NrdR is a bacterial transcriptional repressor, and the target here is its ATP-cone domain from Bifidobacterium animalis subsp. lactis. The site is a mostly helical surface near the domain's C-terminal end, where small hydrophobic side chains lie among charged ones.

Target sequence: LLVKKRSGNVEQFDRNKVIAGVRKACQGRPIHEDDLKRLGQQVEEDLRARGVAQVPSDEVGKAILRPLKDLDEVAYLRFASVYQNFEDLED

The starting design is a 90-residue helical minibinder: SSEEEEEEEKKKRLLEIIQIMIDILENSKDDSEYKDEILKELKQIGKELEKKLTKEILDRLWEAMDKLVFANPDFRKKFKKALEKFLKEQ

Co-folded model of the target and the binder:
């Protein structure tokens, strides 16, 4: 599964990059590493179920919003405020 | 360059989100000194953000957001509604 960045370049989808970005938004929240792993799996399954070889980077960011909202509303609000694209997740 | 455009776009987005928080807080019926302190911090964060987006500024923004969202259920509800409307219009 490839992710097309805003630059036009492509990158391999990496579930760990999603987990790392969400972990930042969860700082100080009562969220366990197992919850983050499960969220990363849900996002990957969602994207792969679309049946495409390549997804736009903003679609990766959007795919995180619903699982994160269900997990922790504060983390969701932090994340939605700052992150829009896959390449934003590992600063 | 495209990297400069991406950073400027991110900065503009964050400034709009800060203004959403300020608007909600200013229209709140809460007159506590706590409200005034957070308003001052949000405005200062906005001024610093106009200069440069840094990790330190982002941490301060999240800290201010967390205080409002955690301690004030009414703010949390209004901010969620406004943020979701903002994201939908993007």
């Amino acid at each position: 599964l490839l992710v097309k960045k805003r630059s036009g370049n492509v990158e391999q989808f990496d579930r760990n990059k999603v987990i790392a970005g969400v972990r930042k938004a969860c700082q100080g929240r009562p969220i366990h590493e197992d919850d983050l792993k499960r969220l990363g799996q849900q996002v990957e399954e969602d994207l792969r179920a679309r049946g495409v070889a390549q997804v736009p980077s903003d679609e990766v960011g959007k795919a995180i919003l619903r699982p994160l909202k269900d997990l922790d509303e504060v983390a969701y609000l932090r994340f939605a405020s700052v992150y829009q694209n896959f390449e934003d997740l590992e600063d | 360059s495209s990297e400069e455009e991406e950073e400027e776009e991110k900065k503009k987005r964050l400034l709009e989100i800060i203004q959403i928080m300020i608007d909600i807080l200013e229209n709140s019926k809460d007159d506590s000194e706590y409200k005034d302190e957070i308003l001052k911090e949000l405005k200062q964060i906005g001024k610093e953000l106009e200069k440069k987006l840094t990790k330190e500024i982002l941490d301060r923004l999240w800290e201010a957001m967390d205080k409002l969202v955690f301690a004030n259920p009414d703010f949390r509800k209004k901010f969620k509604k406004a943020l979701e409307k903002f994201l939908k219009e993007q």

Binder helices 1, 3 and 4 cover the target's L77, S81 and V82, with salt bridges to its R6, K69, E73, R78 and D88. All structures and binding effects here are computed, not measured, and may be mistaken. Each variant mutates the binder and is compared with the baseline, the best design so far.

## Variant 1: V69I/K80I

What happens with isoleucine at two positions facing the target's L77?

Result: V69I/K80I is inferior by the score. Binder position 69 keeps its contact with L77 but loses the target's V74. I80 still packs against the target's E73 and L77, without lysine's salt bridge to E73. This pair alone cannot show which change matters.

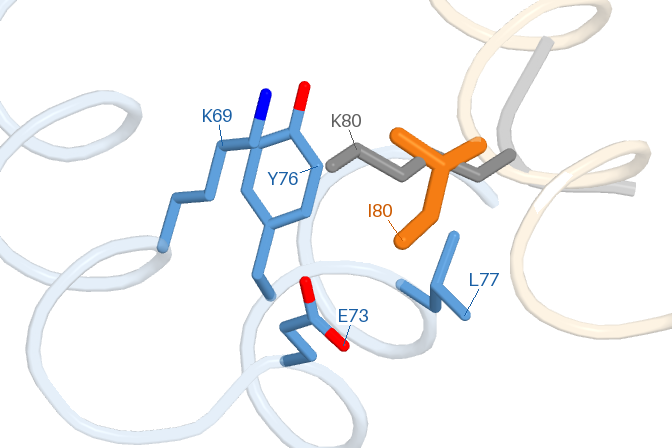
K80I near target K69, E73 and L77, with the old side chain gray, the new one orange and target residues blue. Dashes in these pictures mark polar contacts in a single prediction; some don't hold up in repeat predictions, and the text doesn't count them.

## Variant 2: R76G/E84M

Can helix 4 do without two of its charges?

Result: By the score, R76G/E84M is far inferior. In the baseline, binder R76 pairs with the target's E73, while binder E84 pairs with the target's K69 and hydrogen-bonds to its Y76. Neither replacement can form a salt bridge, and no reliable binding pose emerges.

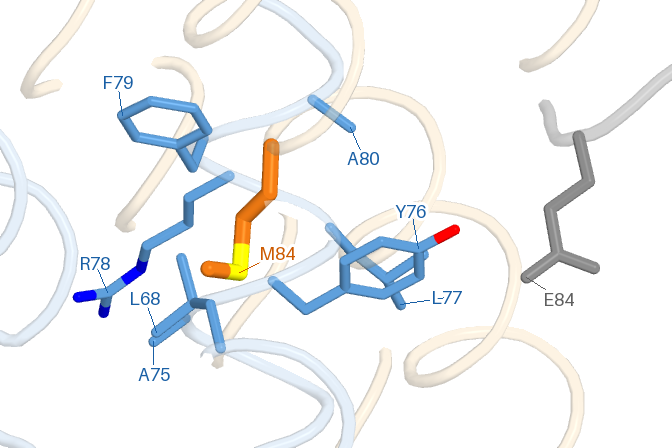
E84M laid onto the earlier pose, near target Y76, L77 and A80.

## Variant 3: K10E/F79E

How does glutamate fare in place of a lysine and a phenylalanine?

Result: K10E/F79E scores as far inferior, with no dependable pose. Binder K10 had paired with the target's D88, and binder F79 had rested on its L77. Charge repulsion at the first site or a buried charge at the second could be responsible.

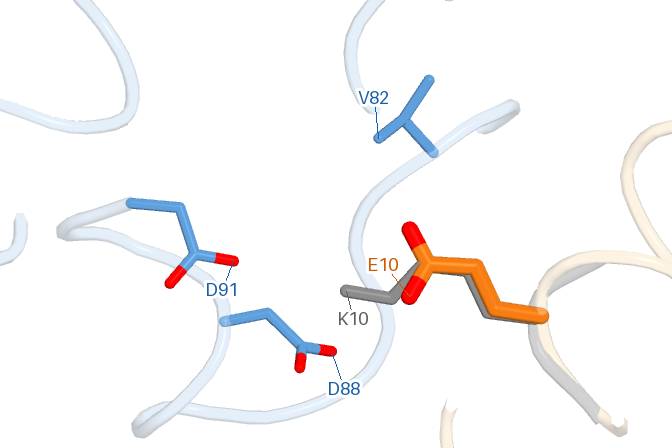
K10E laid onto the earlier pose, near target V82, D88 and D91.

## Variant 4: L87F

Does an aromatic ring suit the end of helix 4?

Result: L87F is far inferior by the score. The original leucine only grazes the target's A80, yet the variant cannot be placed with confidence. The ring may crowd its surroundings, though so faint a contact explains little.

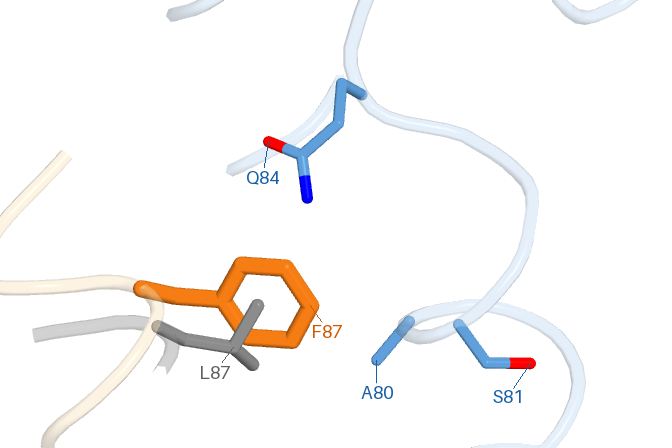
L87F beside target A80, S81 and Q84.

## Variant 5: E6I/R13F/K81E

What about two hydrophobic residues on helix 1 and a charge reversal on helix 4?

Result: E6I/R13F/K81E is superior by the score and becomes the baseline. I6 keeps packing on the target's R6, giving up a salt bridge but also removing a negative charge near the target's E87. F13 trades arginine's hydrogen bonds with the backbone of target A80 and S81 for packing on S81. Binder position 81 has no lasting contact before or after.

Elsewhere, binder F70 gains contacts with the target's V74 and R78. Better packing may outweigh the lost polar bonds, but no single mutation can take the credit.

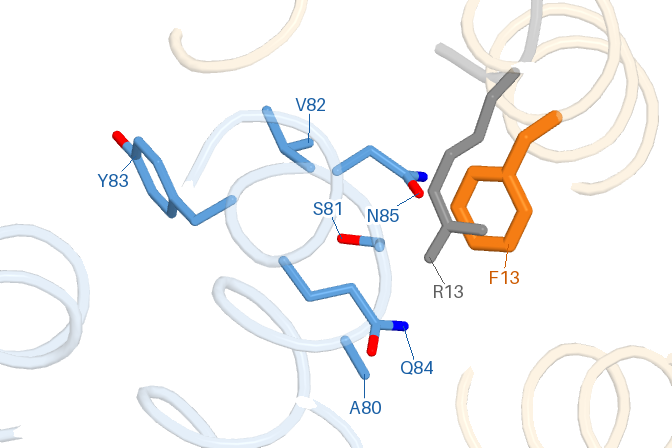
R13F beside target A80, S81 and Q84.

## Variant 6: F13M/F79L/E84L

Can aliphatic side chains stand in for two rings and an acid?

Result: The score rates F13M/F79L/E84L far inferior, and no convincing pose is found. Both phenylalanines had packed on the target's S81, with F79 also covering its L77. Leucine cannot reproduce E84's bonds to target K69 and Y76. Any of these changes could contribute.

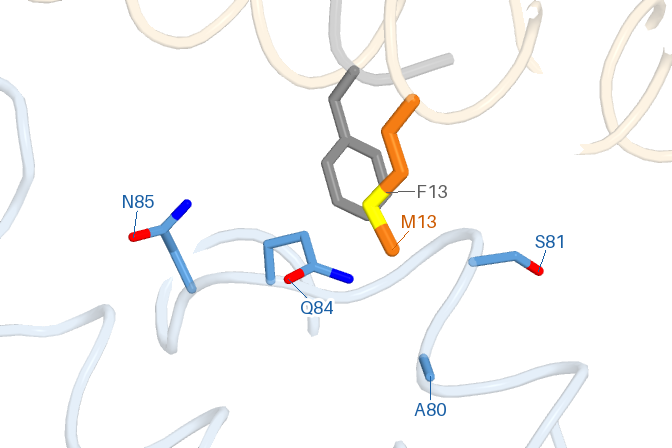
F13M beside target A80, S81 and Q84.

## Variant 7: I17L

Does it matter where a side chain branches?

Result: I17L is far inferior by the score. Both isomers pack on the target's S81, while binder W62 swaps a contact with target A25 for one with V82. These small differences do not explain so large a drop.

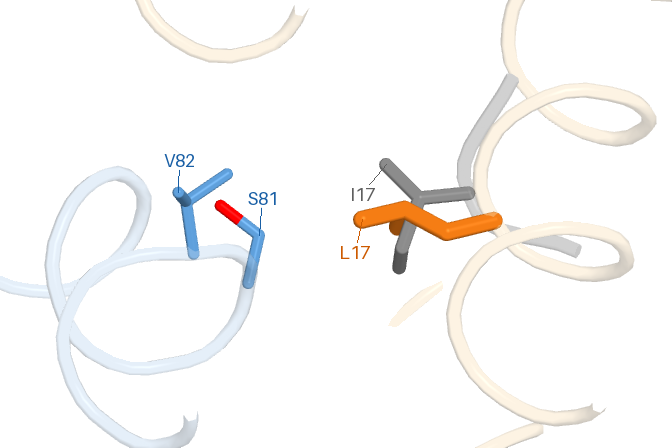
I17L beside target S81 and V82.

## Variant 8: I17E/L58F/D66Y

What follows from an acid on helix 1 and two rings on helix 3?

Result: By the score, I17E/L58F/D66Y is far inferior and has no trustworthy pose. The mutations put a charge where I17 met the target's S81, enlarge the residue packing on its F86, and remove the salt bridge to its R78. Their effects cannot be separated.

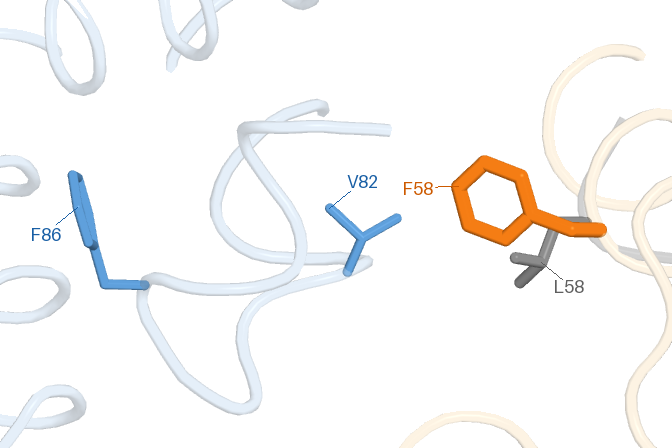
L58F beside target V82 and F86.

## Variant 9: L53W/K80W

How is tryptophan received in a loop and on helix 4?

Result: L53W/K80W comes out far inferior by the score, without a reliable pose. Binder L53 had no steady contact with the target, whereas K80 lay against target E73 and L77. Bulk at position 80 may obstruct that surface, or the loop mutation may disturb the binder itself.

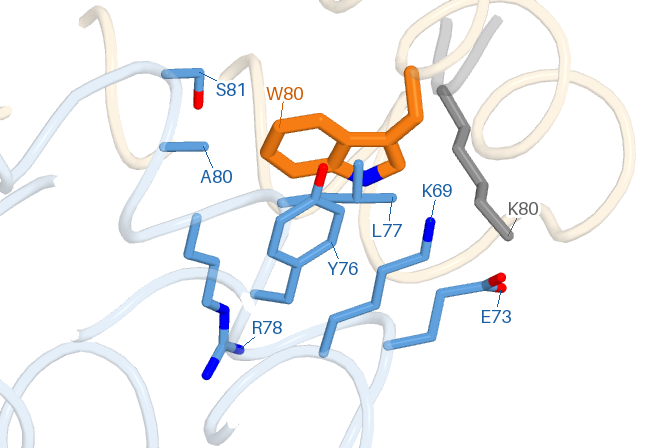
K80W laid onto the earlier pose, near target K69, E73 and L77.

## Variant 10: R76M

Can methionine take over from arginine on helix 4?

Result: R76M is far inferior by the score. In this baseline, binder R76 packs on the target's V74 and L77, a job methionine might seem to suit, yet the pose becomes uncertain. Arginine's charged tip may matter, although these contacts do not show how.

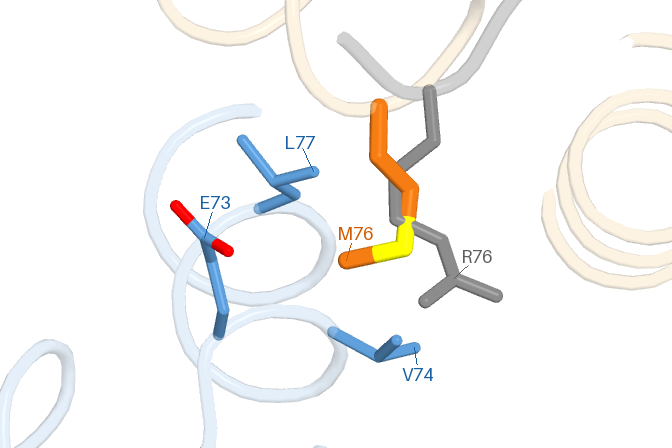
R76M beside target E73, V74 and L77.

## Variant 11: W62E

What if a large ring on helix 3 becomes an acid?

Result: W62E proves superior by the score and is carried forward. Tryptophan had packed on the target's A25, R78 and Y83. Glutamate keeps only Y83, adding a hydrogen bond to it. A smaller, negative side chain plausibly suits this patch, with the target's positive K24 and R78 nearby.

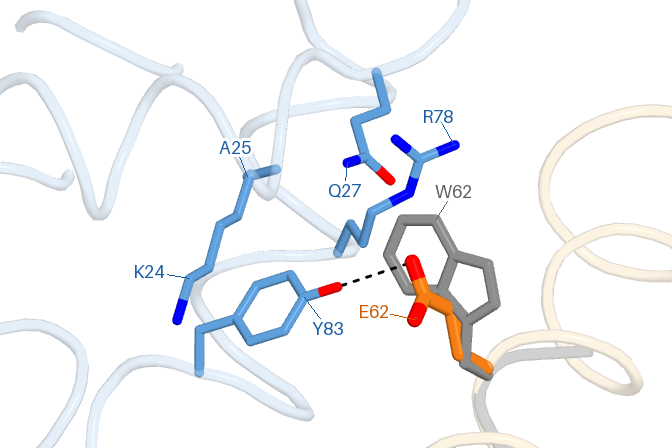
W62E among target K24, A25, R78 and Y83.

## Variant 12: M65R

How does arginine fare in the middle of helix 3?

Result: The score finds M65R inferior. Methionine had packed on the target's S81 and V82, but arginine only brushes its A80, S81 and Q84. The binder shifts, and helix 1 loses packing on target F86 and the salt bridge from binder E9 to target R6.

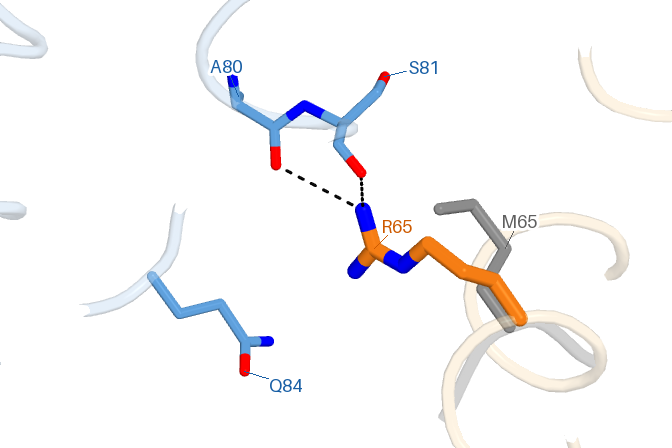
M65R near target A80, S81 and Q84, with the old binder laid onto the new pose.

## Variant 13: E16G/M65R

What does the same arginine do alongside a glycine in helix 1?

Result: E16G/M65R is superior by the score and becomes the baseline. R65 now hydrogen-bonds to the target's S81 and the backbone of its R78, packing on R78 despite their like charges. Binder K10 pairs with target D88, and binder L83 gains target L77 and A80, though helix 1 again loses F86.

Only E16G separates this variant from the previous one, yet position 16 has no steady target contact. Its effect is presumably indirect, perhaps letting the helices settle so that R65 finds its partners.

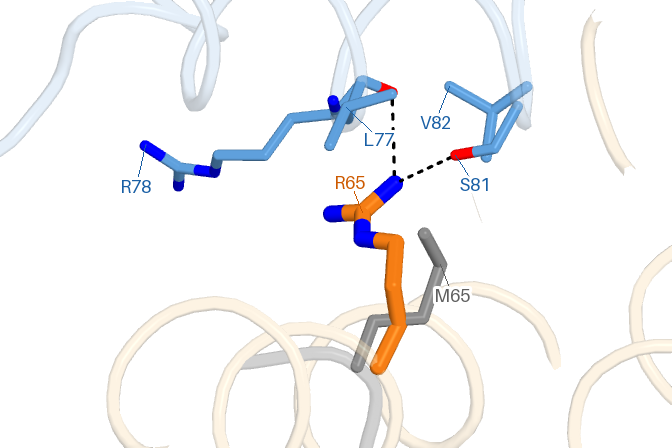
M65R beside target L77, R78, S81 and V82.

## Variant 14: F13Y/D66T/F79W

What do larger rings do when combined with threonine at position 66?

Result: F13Y/D66T/F79W is far inferior by the score and docks differently. Y13 hydrogen-bonds to the target's S81 but packs on L77 and R78, leaving Q84. W79 loses target L77 and only skims S81, while T66 forfeits the salt bridge to R78. Crowding and the lost charge are both plausible causes.

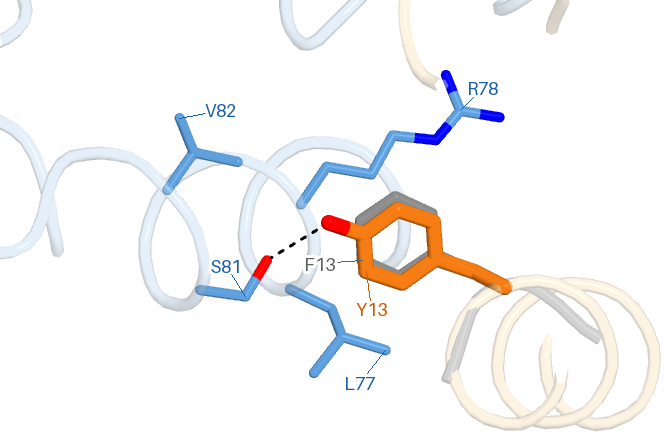
F13Y near target L77, R78 and S81, with the old binder laid onto the new pose.

## Variant 15: F13S/L83F/E84G

What happens when two interface residues shrink and another grows?

Result: By the score, F13S/L83F/E84G is far inferior, and the binder sits in a different pose. S13 hydrogen-bonds to the target's R78 instead of packing on S81 and Q84. Position 83 moves from target L77, A80 and S81 to R78 and V82, and G84 has no hold on target K69 or Y76.

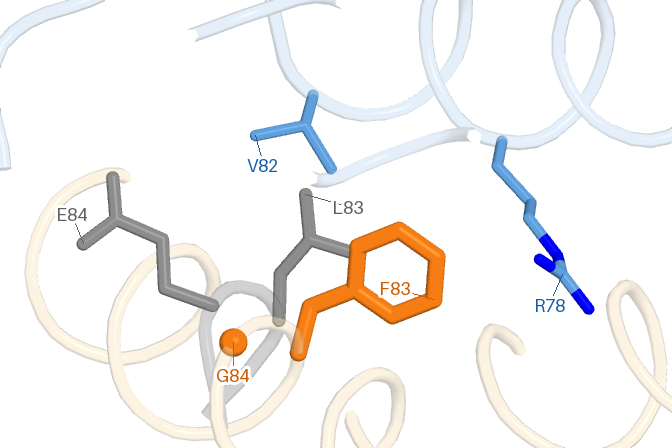
L83F/E84G near target R78 and V82, with the old binder laid onto the new pose.

## Variant 16: F13L/R65Y/L83K

Can three residues around the target's S81 change together?

Result: F13L/R65Y/L83K scores as far inferior, with no credible pose. It removes the ring at position 13, replaces R65's hydrogen-bonding tip, and puts a charge where leucine covered target L77 and A80. Each change could disrupt the fit.

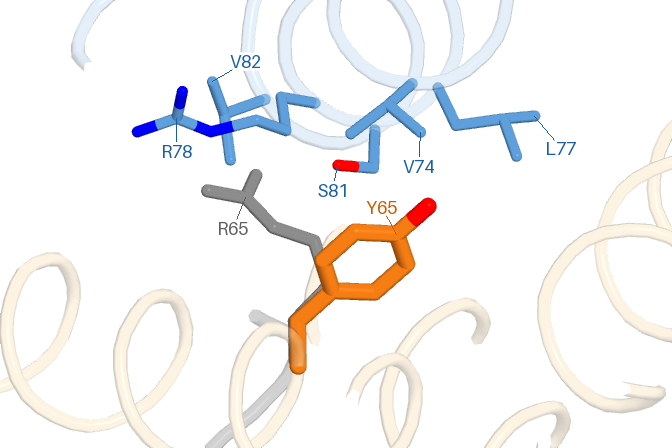
R65Y laid onto the earlier pose, near target L77, R78 and S81.

## Variant 17: D66L

What does leucine do in place of helix 3's aspartate?

Result: D66L is far inferior by the score. The salt bridge to the target's R78 disappears, leucine finds no steady partner, and the pose changes. This single mutation suggests that the charge pair helps position the binder, consistent with the variants containing D66Y and D66T.

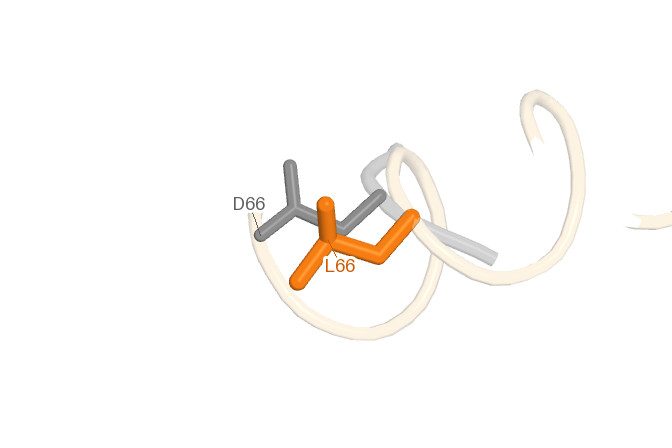
D66L with the old binder laid onto the new pose and no target residue close enough to draw.

## Variant 18: R76K/L87I

How do two conservative swaps on helix 4 fare?

Result: The score marks R76K/L87I as far inferior. Binder R76 had lightly touched target E73, V74 and L77, and binder L87 had grazed A80. In the new, different pose, K76 lies near the target's like-charged R6 and I87 packs on its R78. The faint original contacts do not explain this sensitivity.

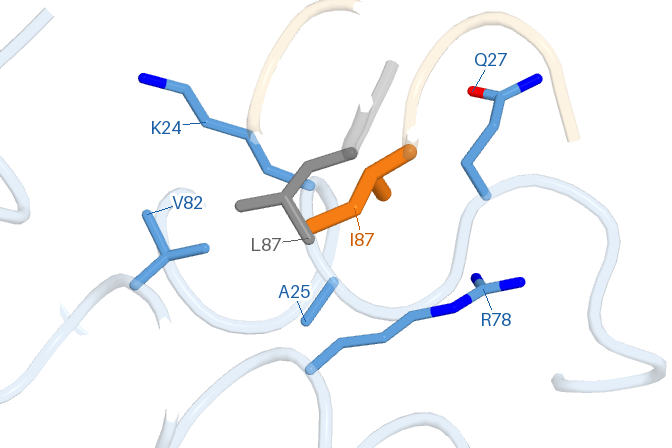
L87I near target K24, R78 and V82, with the old binder laid onto the new pose.

## Variant 19: K80I

What does isoleucine at position 80 do on its own?

Result: K80I is about level by the score, and the baseline stays. I80 packs on the target's E73 and L77, while binder R65 and V69 gain contacts with L77. Extra packing and relief from the target's like-charged K69 may offset the lost E73 salt bridge. This hints that V69I hurt variant 1, although the baselines differ.

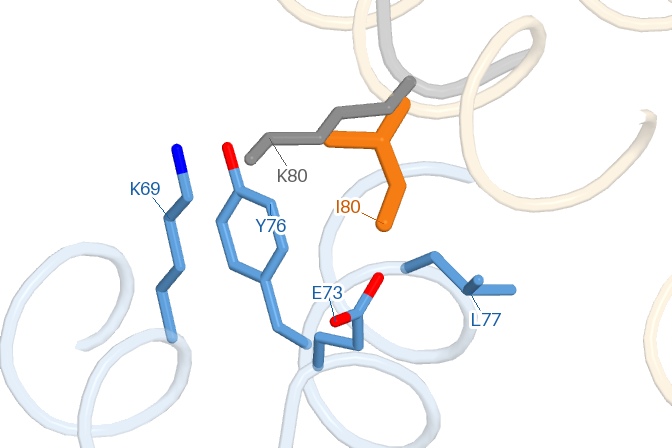
K80I beside target K69, E73, Y76 and L77.

## What the target wants

The best design is variant 13, which carries E6I/R13F/E16G/W62E/M65R/K81E. It is far superior to the start by the score, and its interface is predicted with confidence.

Final sequence: SSEEEIEEEKKKFLLGIIQIMIDILENSKDDSEYKDEILKELKQIGKELEKKLTKEILDRLEEARDKLVFANPDFRKKFKEALEKFLKEQ

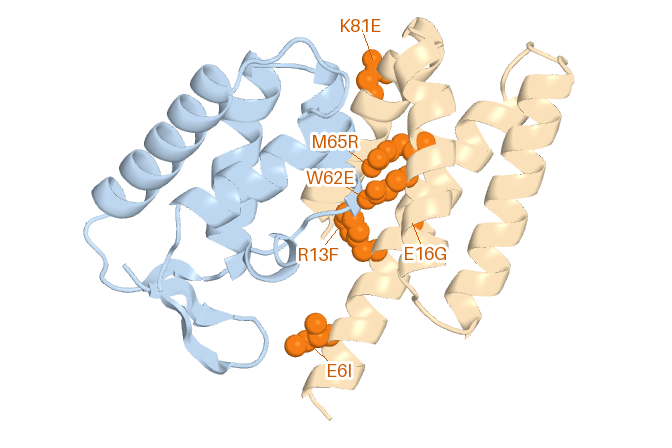
The final complex, with the target pale blue, the binder pale orange and side chains that differ from the start as orange spheres.

The predictions favor closely fitted hydrophobic side chains at the center. Binder F79 and L83 cover the target's L77, F13 and I17 meet its S81, L58 meets V82, and F70 rests on V74 and R78. Even leucine is a poor substitute for I17, while the other positions were changed only in combination or not at all.

Around this center, the predictions favor complementary charges. Binder D66 with target R78 has the clearest support, joined by binder E84 with target K69 and Y76, E9 with R6, K10 with D88, and K55 with D91. Position 62 prefers glutamate, which ends up against the target's V82, to tryptophan. Hydrogen-bonding arginine at 65 is favored only alongside G16, and position 80 accepts lysine or isoleucine.

The models argue against removing the acid at binder position 66, replacing R76 or L87 despite their light contacts, and adding bulk to the face of helix 4 that meets the target.